Nanobody mutations against a cupin barrel protein

The target is the Cupin 2 conserved barrel domain protein from Aminomonas paucivorans.

Target sequence: MEDREPVVKRLKDLRCFTAPDGSHLAEVLHPHREELPGDGAFSLSWASVPPGGATLPHLLEGRTETYWYLEGSGAMTVGESRISVEAGTAVLVPPGTVQWVENPGPGTLAFLCLVSPPWTEESDRRA

Starting nanobody, numbered sequentially along the chain: QVQLVETGGGLVQAGGSLRLSCAASGSTSSLRTMGWFRQAPGKEREFVATILLDLGQTYYADSVKGRFTISRDNGKNMVYLQMHSLKPEDTAIYYCAARPPGGYTGLDGFQYWGQGTQVTVSS

Backbone model:
Amino acid sequence: MEDREPVVKRLKDLRCFTAPDGSHLAEVLHPHREELPGDGAFSLSWASVPPGGATLPHLLEGRTETYWYLEGSGAMTVGESRISVEAGTAVLVPPGTVQWVENPGPGTLAFLCLVSPPWTEESDRRA
Amino acid sequence: QVQLVETGGGLVQAGGSLRLSCAASGSTSSLRTMGWFRQAPGKEREFVATILLDLGQTYYADSVKGRFTISRDNGKNMVYLQMHSLKPEDTAIYYCAARPPGGYTGLDGFQYWGQGTQVTVSS
Repeated sequence: MEDREPVVKRLKDLRCFTAPDGSHLAEVLHPHREELPGDGAFSLSWASVPPGGATLPHLLEGRTETYWYLEGSGAMTVGESRISVEAGTAVLVPPGTVQWVENPGPGTLAFLCLVSPPWTEESDRRA
Repeated sequence: QVQLVETGGGLVQAGGSLRLSCAASGSTSSLRTMGWFRQAPGKEREFVATILLDLGQTYYADSVKGRFTISRDNGKNMVYLQMHSLKPEDTAIYYCAARPPGGYTGLDGFQYWGQGTQVTVSS
């Protein structure tokens, strides 16, 4: 009986794409895009905002999005709240809440996004 | 429309100090971030410092940390760059810039620019 192998992802091996706002995105784990062990309860992506950049305001219908900041510092807007963020910061964004991230400094601002239920194009609405 | 006007540039000896001011006018209530960039002859424009107008957080290029301080006076729609321990390498045209909210990349996200003020640091 073969032991199950872990699923291992390395950022350097992932396909990255540039969103219209210039942020860089990579899907790390998505149960609808690949066969993954477990219950398929979430998707995980990596994102970065280049120096001086910002994401476009958007919301996810029916999904909770949790950010974990990995590198840099900046500001995040969640509904009416404006929050300072830096590496080691977690921000949970409730479903249907407008959100966007700003990188006012000279370095890269990078973070993980965990979305539960898994992210879909249909759930992602420009605000 | 937003207009930005820089003042305070000039000639100073190495080791000296200058304070730059940027006055913003027009539809300024939507601005979230303002900052300073500089361009030396023959070089690309580079980031110097930015400030979040609402949160007050500041960001600096490594080359100016500990020597330059950005600050704001929101009641006067003013942003300042206090420069100390100036070096000949700081010689450049200094531009004030401002960003409205929303997603833009790099320097393109700073939609509003002043005409610049010359800073010259002699050895």

All structures and binding effects here are computed estimates that have not been tested experimentally.

Round 1. The binder mutation p.Leu55Met replaces a CDR2 leucine that rests against target Arg82. With it, the binder is predicted to rank alongside the starting design, which remains the reference (the best design so far). Methionine keeps the Arg82 contact and reaches target Ser84, while binder Asp54 and Thr105 lose some packing. A flexible hydrophobic chain of similar size apparently does much the same job.

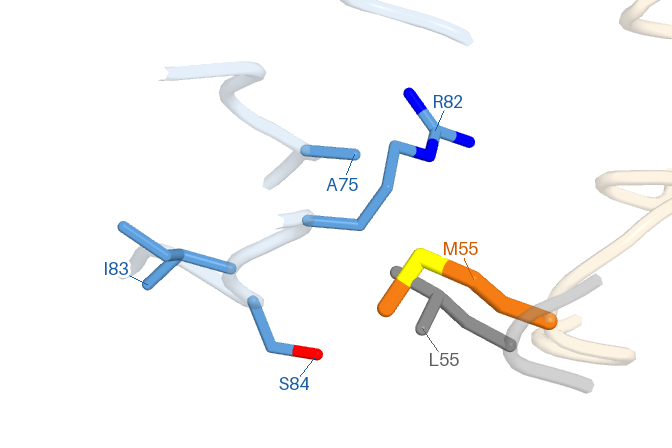
Close-up of p.Leu55Met near target Arg82 and Ser84, with the old side chain gray, the new one orange and target residues blue. Here and below, any dashes link polar atoms that lie close in one sampled model; some don't hold up in repeat predictions, and the text doesn't count them.

Round 2. In p.Asp54Arg/p.Gln57Asp, the original CDR2 aspartate forms a salt bridge with target Arg82, and the glutamine hydrogen-bonds to target Ser84. As a result of the pair, predicted affinity decreases, and the reference stands. The complex cannot be modeled reliably. Putting a positive charge opposite Arg82 is a plausible cause, although the two mutations are not separated.

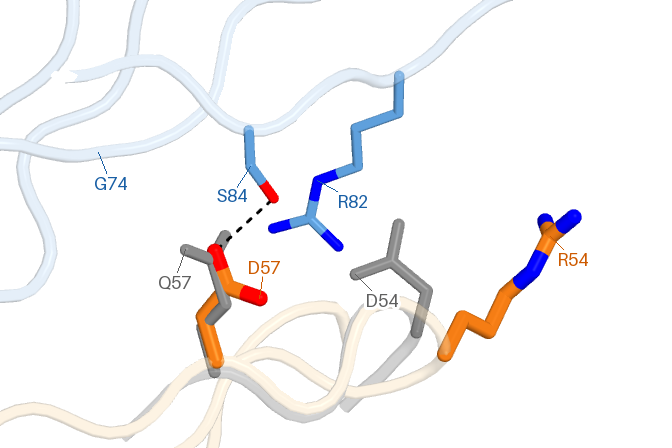
Close-up of p.Asp54Arg/p.Gln57Asp with target Gly74, Arg82 and Ser84.

Round 3. The CDR3 mutation p.Phe110Arg removes a ring that only grazes target Gly52. Relative to the reference, it is predicted to be beneficial for binding, and it is carried forward. Arg110 makes no lasting contact itself, but the binder settles differently. Its Arg32 gains a salt bridge with target Glu102 and its Tyr104 meets target Gly53, while its Thr33 and Thr50 lose hydrogen bonds. The benefit seems indirect.

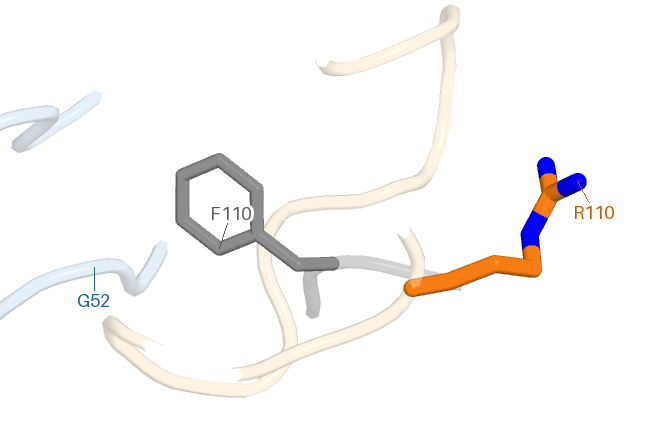
Close-up of p.Phe110Arg with target Gly52.

Round 4. The leucine replaced in p.Leu107Asp sits in CDR3 and lies against target Pro51, Gly105 and Pro106. When the mutation is introduced into the reference, predicted binding is greatly weakened, so it is dropped. Asp107 finds no stable partner, and the binder shifts. This patch of proline and glycine offers no countercharge, which probably makes a carboxylate costly to bury there.

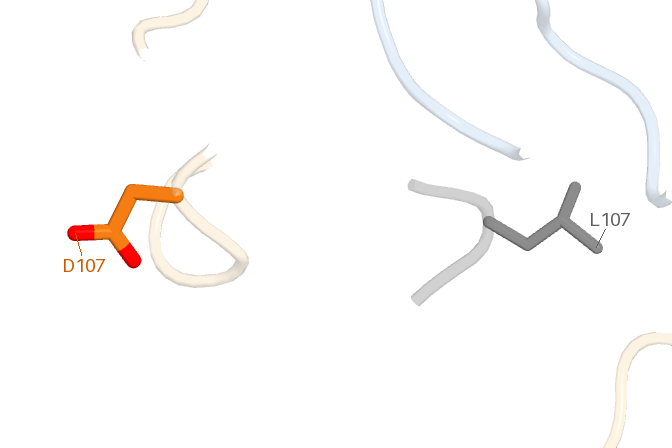
Close-up of p.Leu107Asp, with the old binder laid onto the new pose and no target residue near enough to draw.

Round 5. The pair p.Thr33Tyr/p.Gln57Leu changes a CDR1 threonine and a CDR2 glutamine that now only brush target Pro104 and Ser84, respectively. When it is modeled, the complex is destabilized, and the reference is kept. Tyr33 hydrogen-bonds to target Glu102 and leans on target Pro104, and Leu57 covers Ser84. However, binder Tyr104 and Gly106 lose contacts, so the local gains may come at the expense of CDR3.

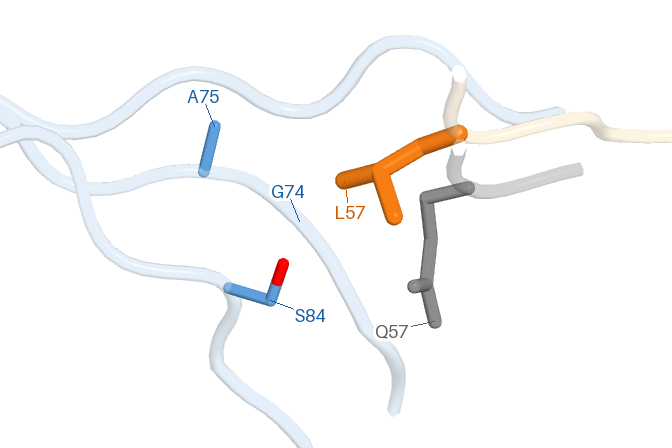
Close-up of p.Gln57Leu with target Gly74, Ala75 and Ser84.

Round 6. With p.Leu55Ile/p.Leu107Asn, which replaces the leucines on target Arg82 and on the target's Pro51 patch, the binder is predicted to rank far below the reference and is set aside. Ile55 makes only slight contact, Asn107 lets go, and the binder moves, drawing its Tyr104 off target Gly53, Ala54 and Glu102. The resemblance to round 4 suggests that the patch disfavors even uncharged polar groups, though Ile55 may contribute.

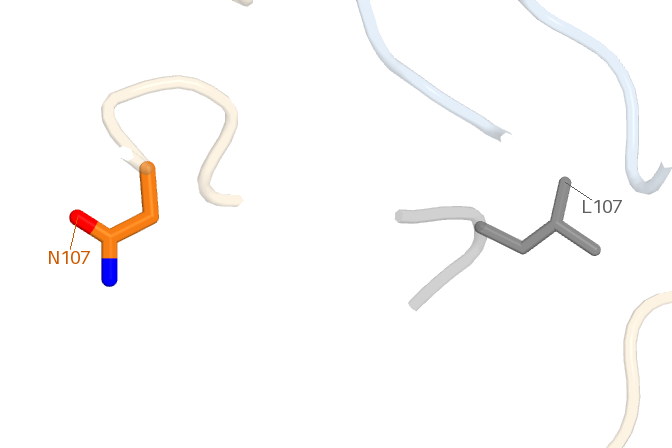
Close-up of p.Leu107Asn, with the old binder superimposed on the new pose and no target residue within drawing range.

Round 7. The pair p.Leu55Pro/p.Leu107Phe alters the same two leucines, one against target Arg82 and the other against target Pro51, Gly105 and Pro106. As a result, predicted affinity decreases, and the reference is unchanged. Phe107 spreads across target Pro51, Gly52, Pro104 and Gly105, but Pro55 loses hold of Arg82. That loss, or proline's constraint on the CDR2 backbone, may outweigh anything the ring adds.

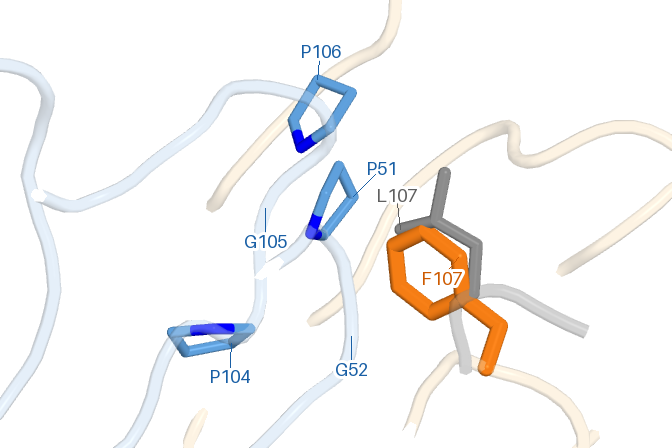
Close-up of p.Leu107Phe with target Pro51, Gly52, Pro104, Gly105 and Pro106.

Round 8. In p.Arg32Ile/p.Leu107Phe, the leucine on the target's proline patch changes together with a CDR1 arginine. That arginine touches target Trp100 and pairs with target Glu102, but also lies near the like charge of target Arg82. The combination is predicted to be beneficial for binding and becomes the reference. Ile32 keeps the Trp100 contact, Phe107 lies as in round 7, and binder Thr50 and Arg99 regain hydrogen bonds to the target backbone. Less repulsion and broader nonpolar contact could both help, but neither mutation is tested alone.

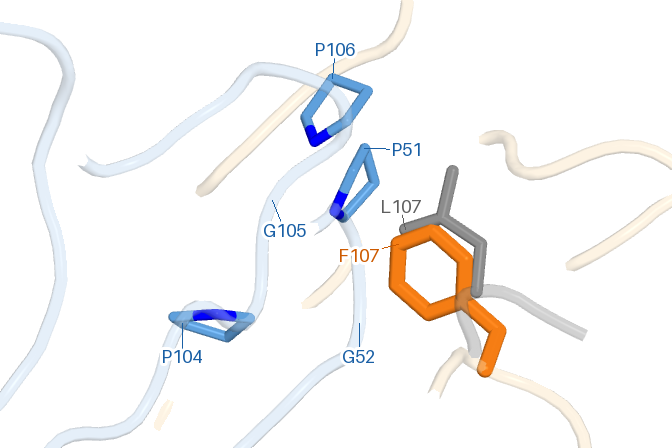
Close-up of p.Leu107Phe beside target Pro51, Gly52 and Pro104 to Pro106.

Round 9. The pair p.Leu55Ile/p.Gly106Ala changes the leucine now touching target Arg82 and Ser84, and a CDR3 glycine that skims target Pro51, Gly52 and Gly53. When it is introduced, predicted binding is weakened, and the reference stays. Both new residues keep the old contacts, so these do not explain the result. Isoleucine's branching or the loss of glycine's flexibility might strain a loop.

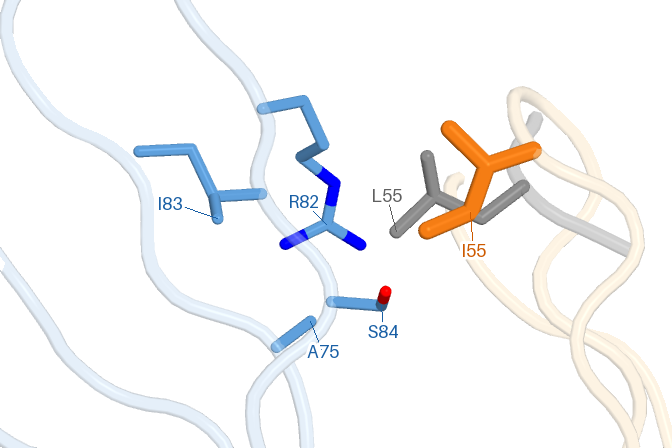
Close-up of p.Leu55Ile with target Ala75, Arg82, Ile83 and Ser84.

Round 10. Both residues in p.Tyr104Ile/p.Phe107Val belong to CDR3. The tyrosine lies along target Gly53 and Ala54, with a backbone hydrogen bond to the latter, and the phenylalanine covers the target's proline patch. When the pair is modeled, the complex is strongly destabilized, and the variant is discarded. Neither replacement stays in contact. Shorter side chains that branch close to the backbone probably cannot reach these surfaces.

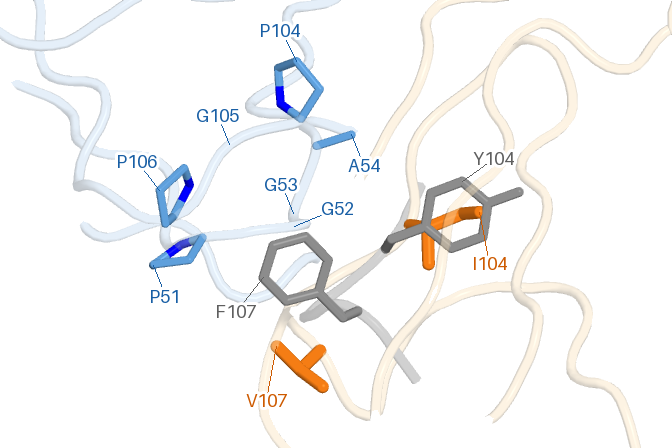
Close-up of p.Tyr104Ile/p.Phe107Val with target Pro51 to Ala54 and Pro104 to Pro106.

Round 11. The single mutation p.Tyr104Lys replaces the same tyrosine on target Gly53 and Ala54. With it, the binder is predicted to rank below the reference, which is retained. Lys104 only brushes target Asp21 and Gly52 to Ala54, the backbone hydrogen bond disappears, and binder Phe107 loses target Gly105. A flat ring seems to seat this loop better than a flexible, charged chain does.

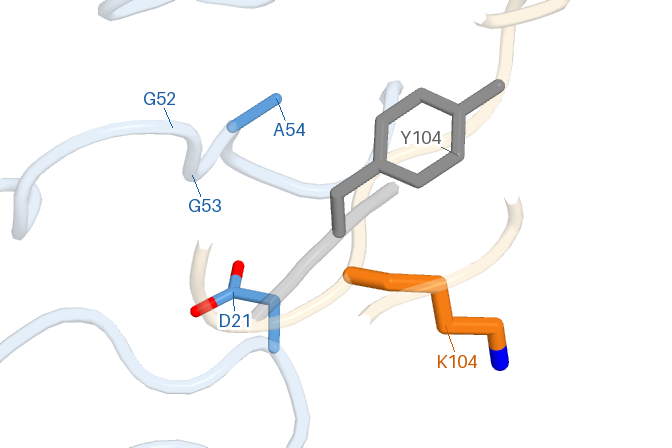
Close-up of p.Tyr104Lys with target Asp21, Gly52, Gly53 and Ala54.

Round 12. The pair p.Ile32His/p.Tyr59Ile replaces the isoleucine on target Trp100 and a CDR2 tyrosine spanning target Ser73, Pro104 and Gly105. As a result, predicted affinity decreases sharply, and neither mutation is kept. His32 retains Trp100 and adds a hydrogen bond to target Arg82. Ile59 falls short of Ser73, and binder Thr50 loses its hydrogen bond to target Pro104. The missing tyrosine ring is a likely cause, though not an isolated one.

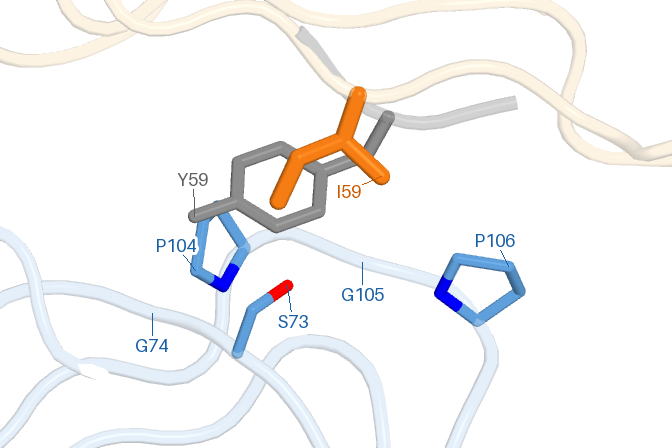
Close-up of p.Tyr59Ile with target Ser73, Gly74, Pro104 and Gly105.

Round 13. In p.Gln57Asp/p.Gly109Asp, the glutamine rests on target Ser84 and the CDR3 glycine has no regular contact with the target. The pair is predicted to be beneficial for binding and becomes the reference. Asp57 hydrogen-bonds to Ser84, whose hydroxyl suits a carboxylate, while Asp109 remains unengaged. The bond may explain the gain, but an indirect effect of Asp109 is possible. The result also suggests that Arg54 was the trouble in round 2.

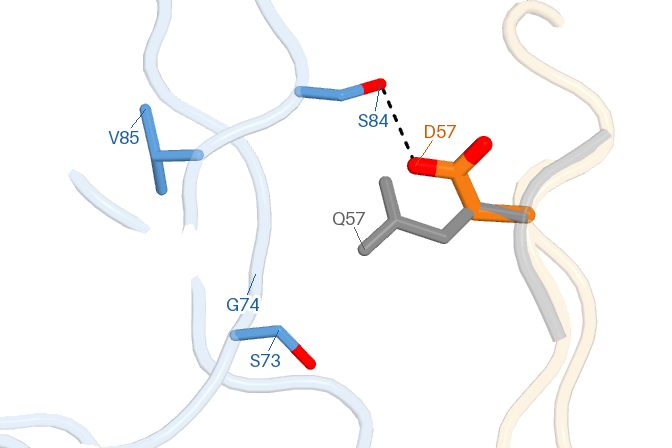
Close-up of p.Gln57Asp with target Ser73, Gly74, Ser84 and Val85.

Round 14. The mutation p.Leu55Trp puts a large ring system in place of the leucine against target Arg82. When it is introduced, predicted binding is greatly weakened, and the reference holds. No dependable arrangement of the complex emerges, so there are no contacts to interpret. Since methionine is tolerated here, tryptophan may simply be too bulky and rigid.

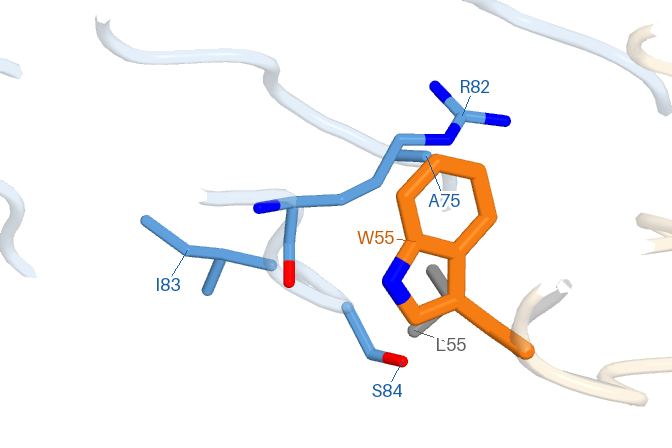
Close-up of p.Leu55Trp near target Arg82 and Ser84, with the variant laid onto the earlier design's pose.

Round 15. The pair p.Leu55Trp/p.Tyr59Asp changes that leucine on target Arg82 along with the tyrosine now covering target Ser73, Gly74, Pro104 and Gly105. When it is modeled, the complex is strongly destabilized, and the pair is dropped. The binder's placement is again uncertain. Trp55 alone is enough to produce such a result, so little can be learned about Asp59.

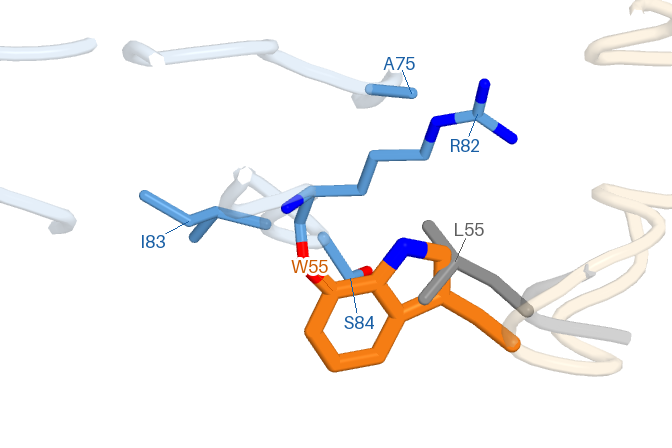
Close-up of p.Leu55Trp with target Ala75, Arg82, Ile83 and Ser84.

Round 16. In p.Asp54Tyr/p.Phe107Ile, the aspartate supplies the salt bridge to target Arg82, and the phenylalanine covers target Pro51, Gly52 and Pro104 to Pro106. With the pair, the binder is predicted to rank far below the reference and is not kept. Both new residues disengage, and binder Thr50 loses its hydrogen bond. Either loss could matter. Like valine, isoleucine fails to stay on the patch, hinting that shape counts as well as hydrophobicity.

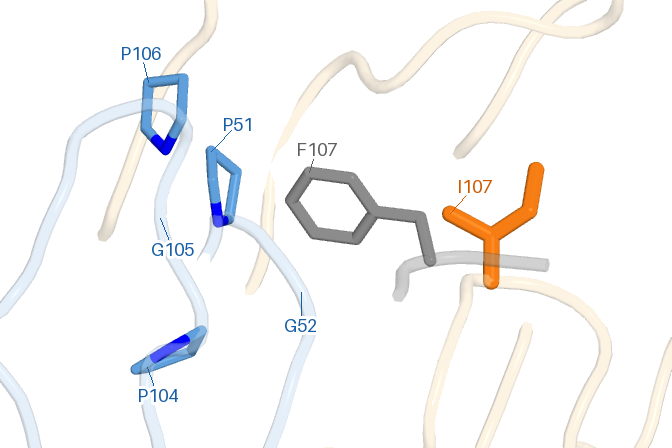
Close-up of p.Phe107Ile with target Pro51, Gly52, Pro104, Gly105 and Pro106.

Round 17. The pair p.Tyr59Asn/p.Pro101Asn replaces the tyrosine spanning target Ser73, Gly74, Pro104 and Gly105, and a CDR3 proline against target Trp100. As a result, predicted affinity decreases sharply, leaving the reference in place. Asn101 still meets Trp100, whereas Asn59 retains only Gly105. Reduced coverage is the visible loss, although removing the proline may also loosen CDR3.

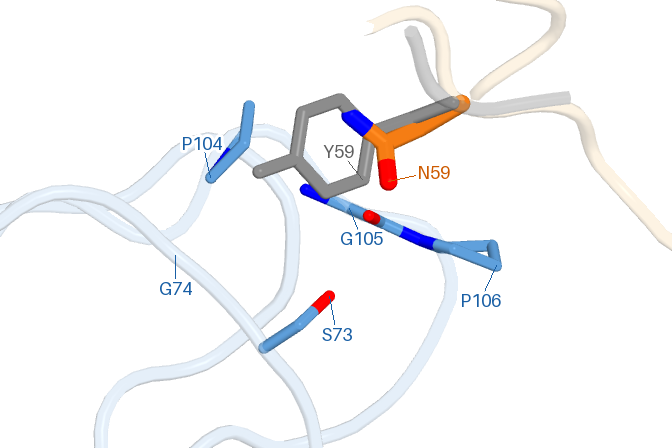
Close-up of p.Tyr59Asn with target Ser73, Gly74, Pro104 and Gly105.

Round 18. In p.Tyr59Glu/p.Arg99Asn, the same tyrosine changes together with a CDR3 arginine that hydrogen-bonds to the backbone of target Gly52. The pair is predicted to be strongly detrimental to binding and is discarded. Glu59 hydrogen-bonds to target Ser73 and touches target Gly105, but gives up the ring's other contacts. Asn99 seems too short to reach Gly52. The new polar bond apparently cannot offset these losses.

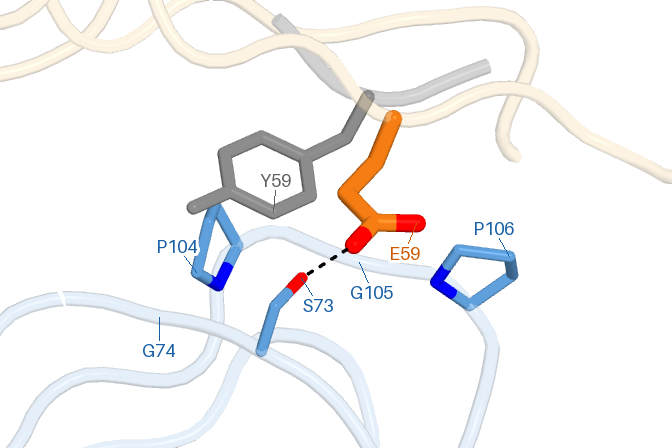
Close-up of p.Tyr59Glu with target Ser73, Gly74, Pro104 and Gly105.

The best design overall comes from round 13 and carries p.Arg32Ile/p.Gln57Asp/p.Leu107Phe/p.Gly109Asp/p.Phe110Arg. It is predicted to bind far better than the starting nanobody, and its interface is modeled with confidence.

Final sequence: QVQLVETGGGLVQAGGSLRLSCAASGSTSSLITMGWFRQAPGKEREFVATILLDLGDTYYADSVKGRFTISRDNGKNMVYLQMHSLKPEDTAIYYCAARPPGGYTGFDDRQYWGQGTQVTVSS

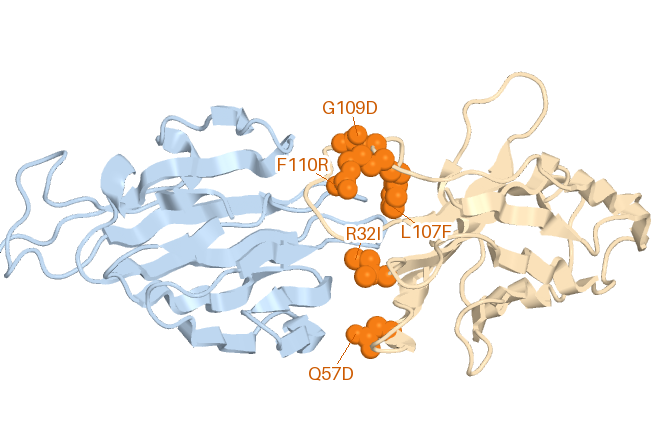
The whole final complex, with the target pale blue, the binder pale orange and side chains that differ from the start as orange spheres.

The predictions favor a binder that lays broad side chains over the target's proline- and glycine-rich loops. Binder Phe107 covers target Pro51, Gly52 and Pro104 to Pro106, binder Tyr59 spans target Ser73, Gly74, Pro104 and Gly105, and binder Tyr104 follows target Gly53 and Ala54. Leucine also holds the patch at 107, whereas aspartate, asparagine, valine and isoleucine lose it. Every variant that replaces either tyrosine is predicted to bind less well, although only Lys104 is tested alone.

Along the target strand bearing Arg82 and Ser84, the models favor aspartate at binder position 54 for the salt bridge, leucine or methionine at 55, and aspartate at 57 for the hydrogen bond. Binder Ile32 and Pro101 provide nonpolar contact with target Trp100, while binder Thr50 and Arg99 bond to the target backbone. Arg110 is favored without a direct contact, and Asp109 accompanies a gain without a clear role. The predictions argue against tryptophan at 55 and, less directly, against positive charge near target Arg82 or trading an aromatic ring's coverage for a new hydrogen bond.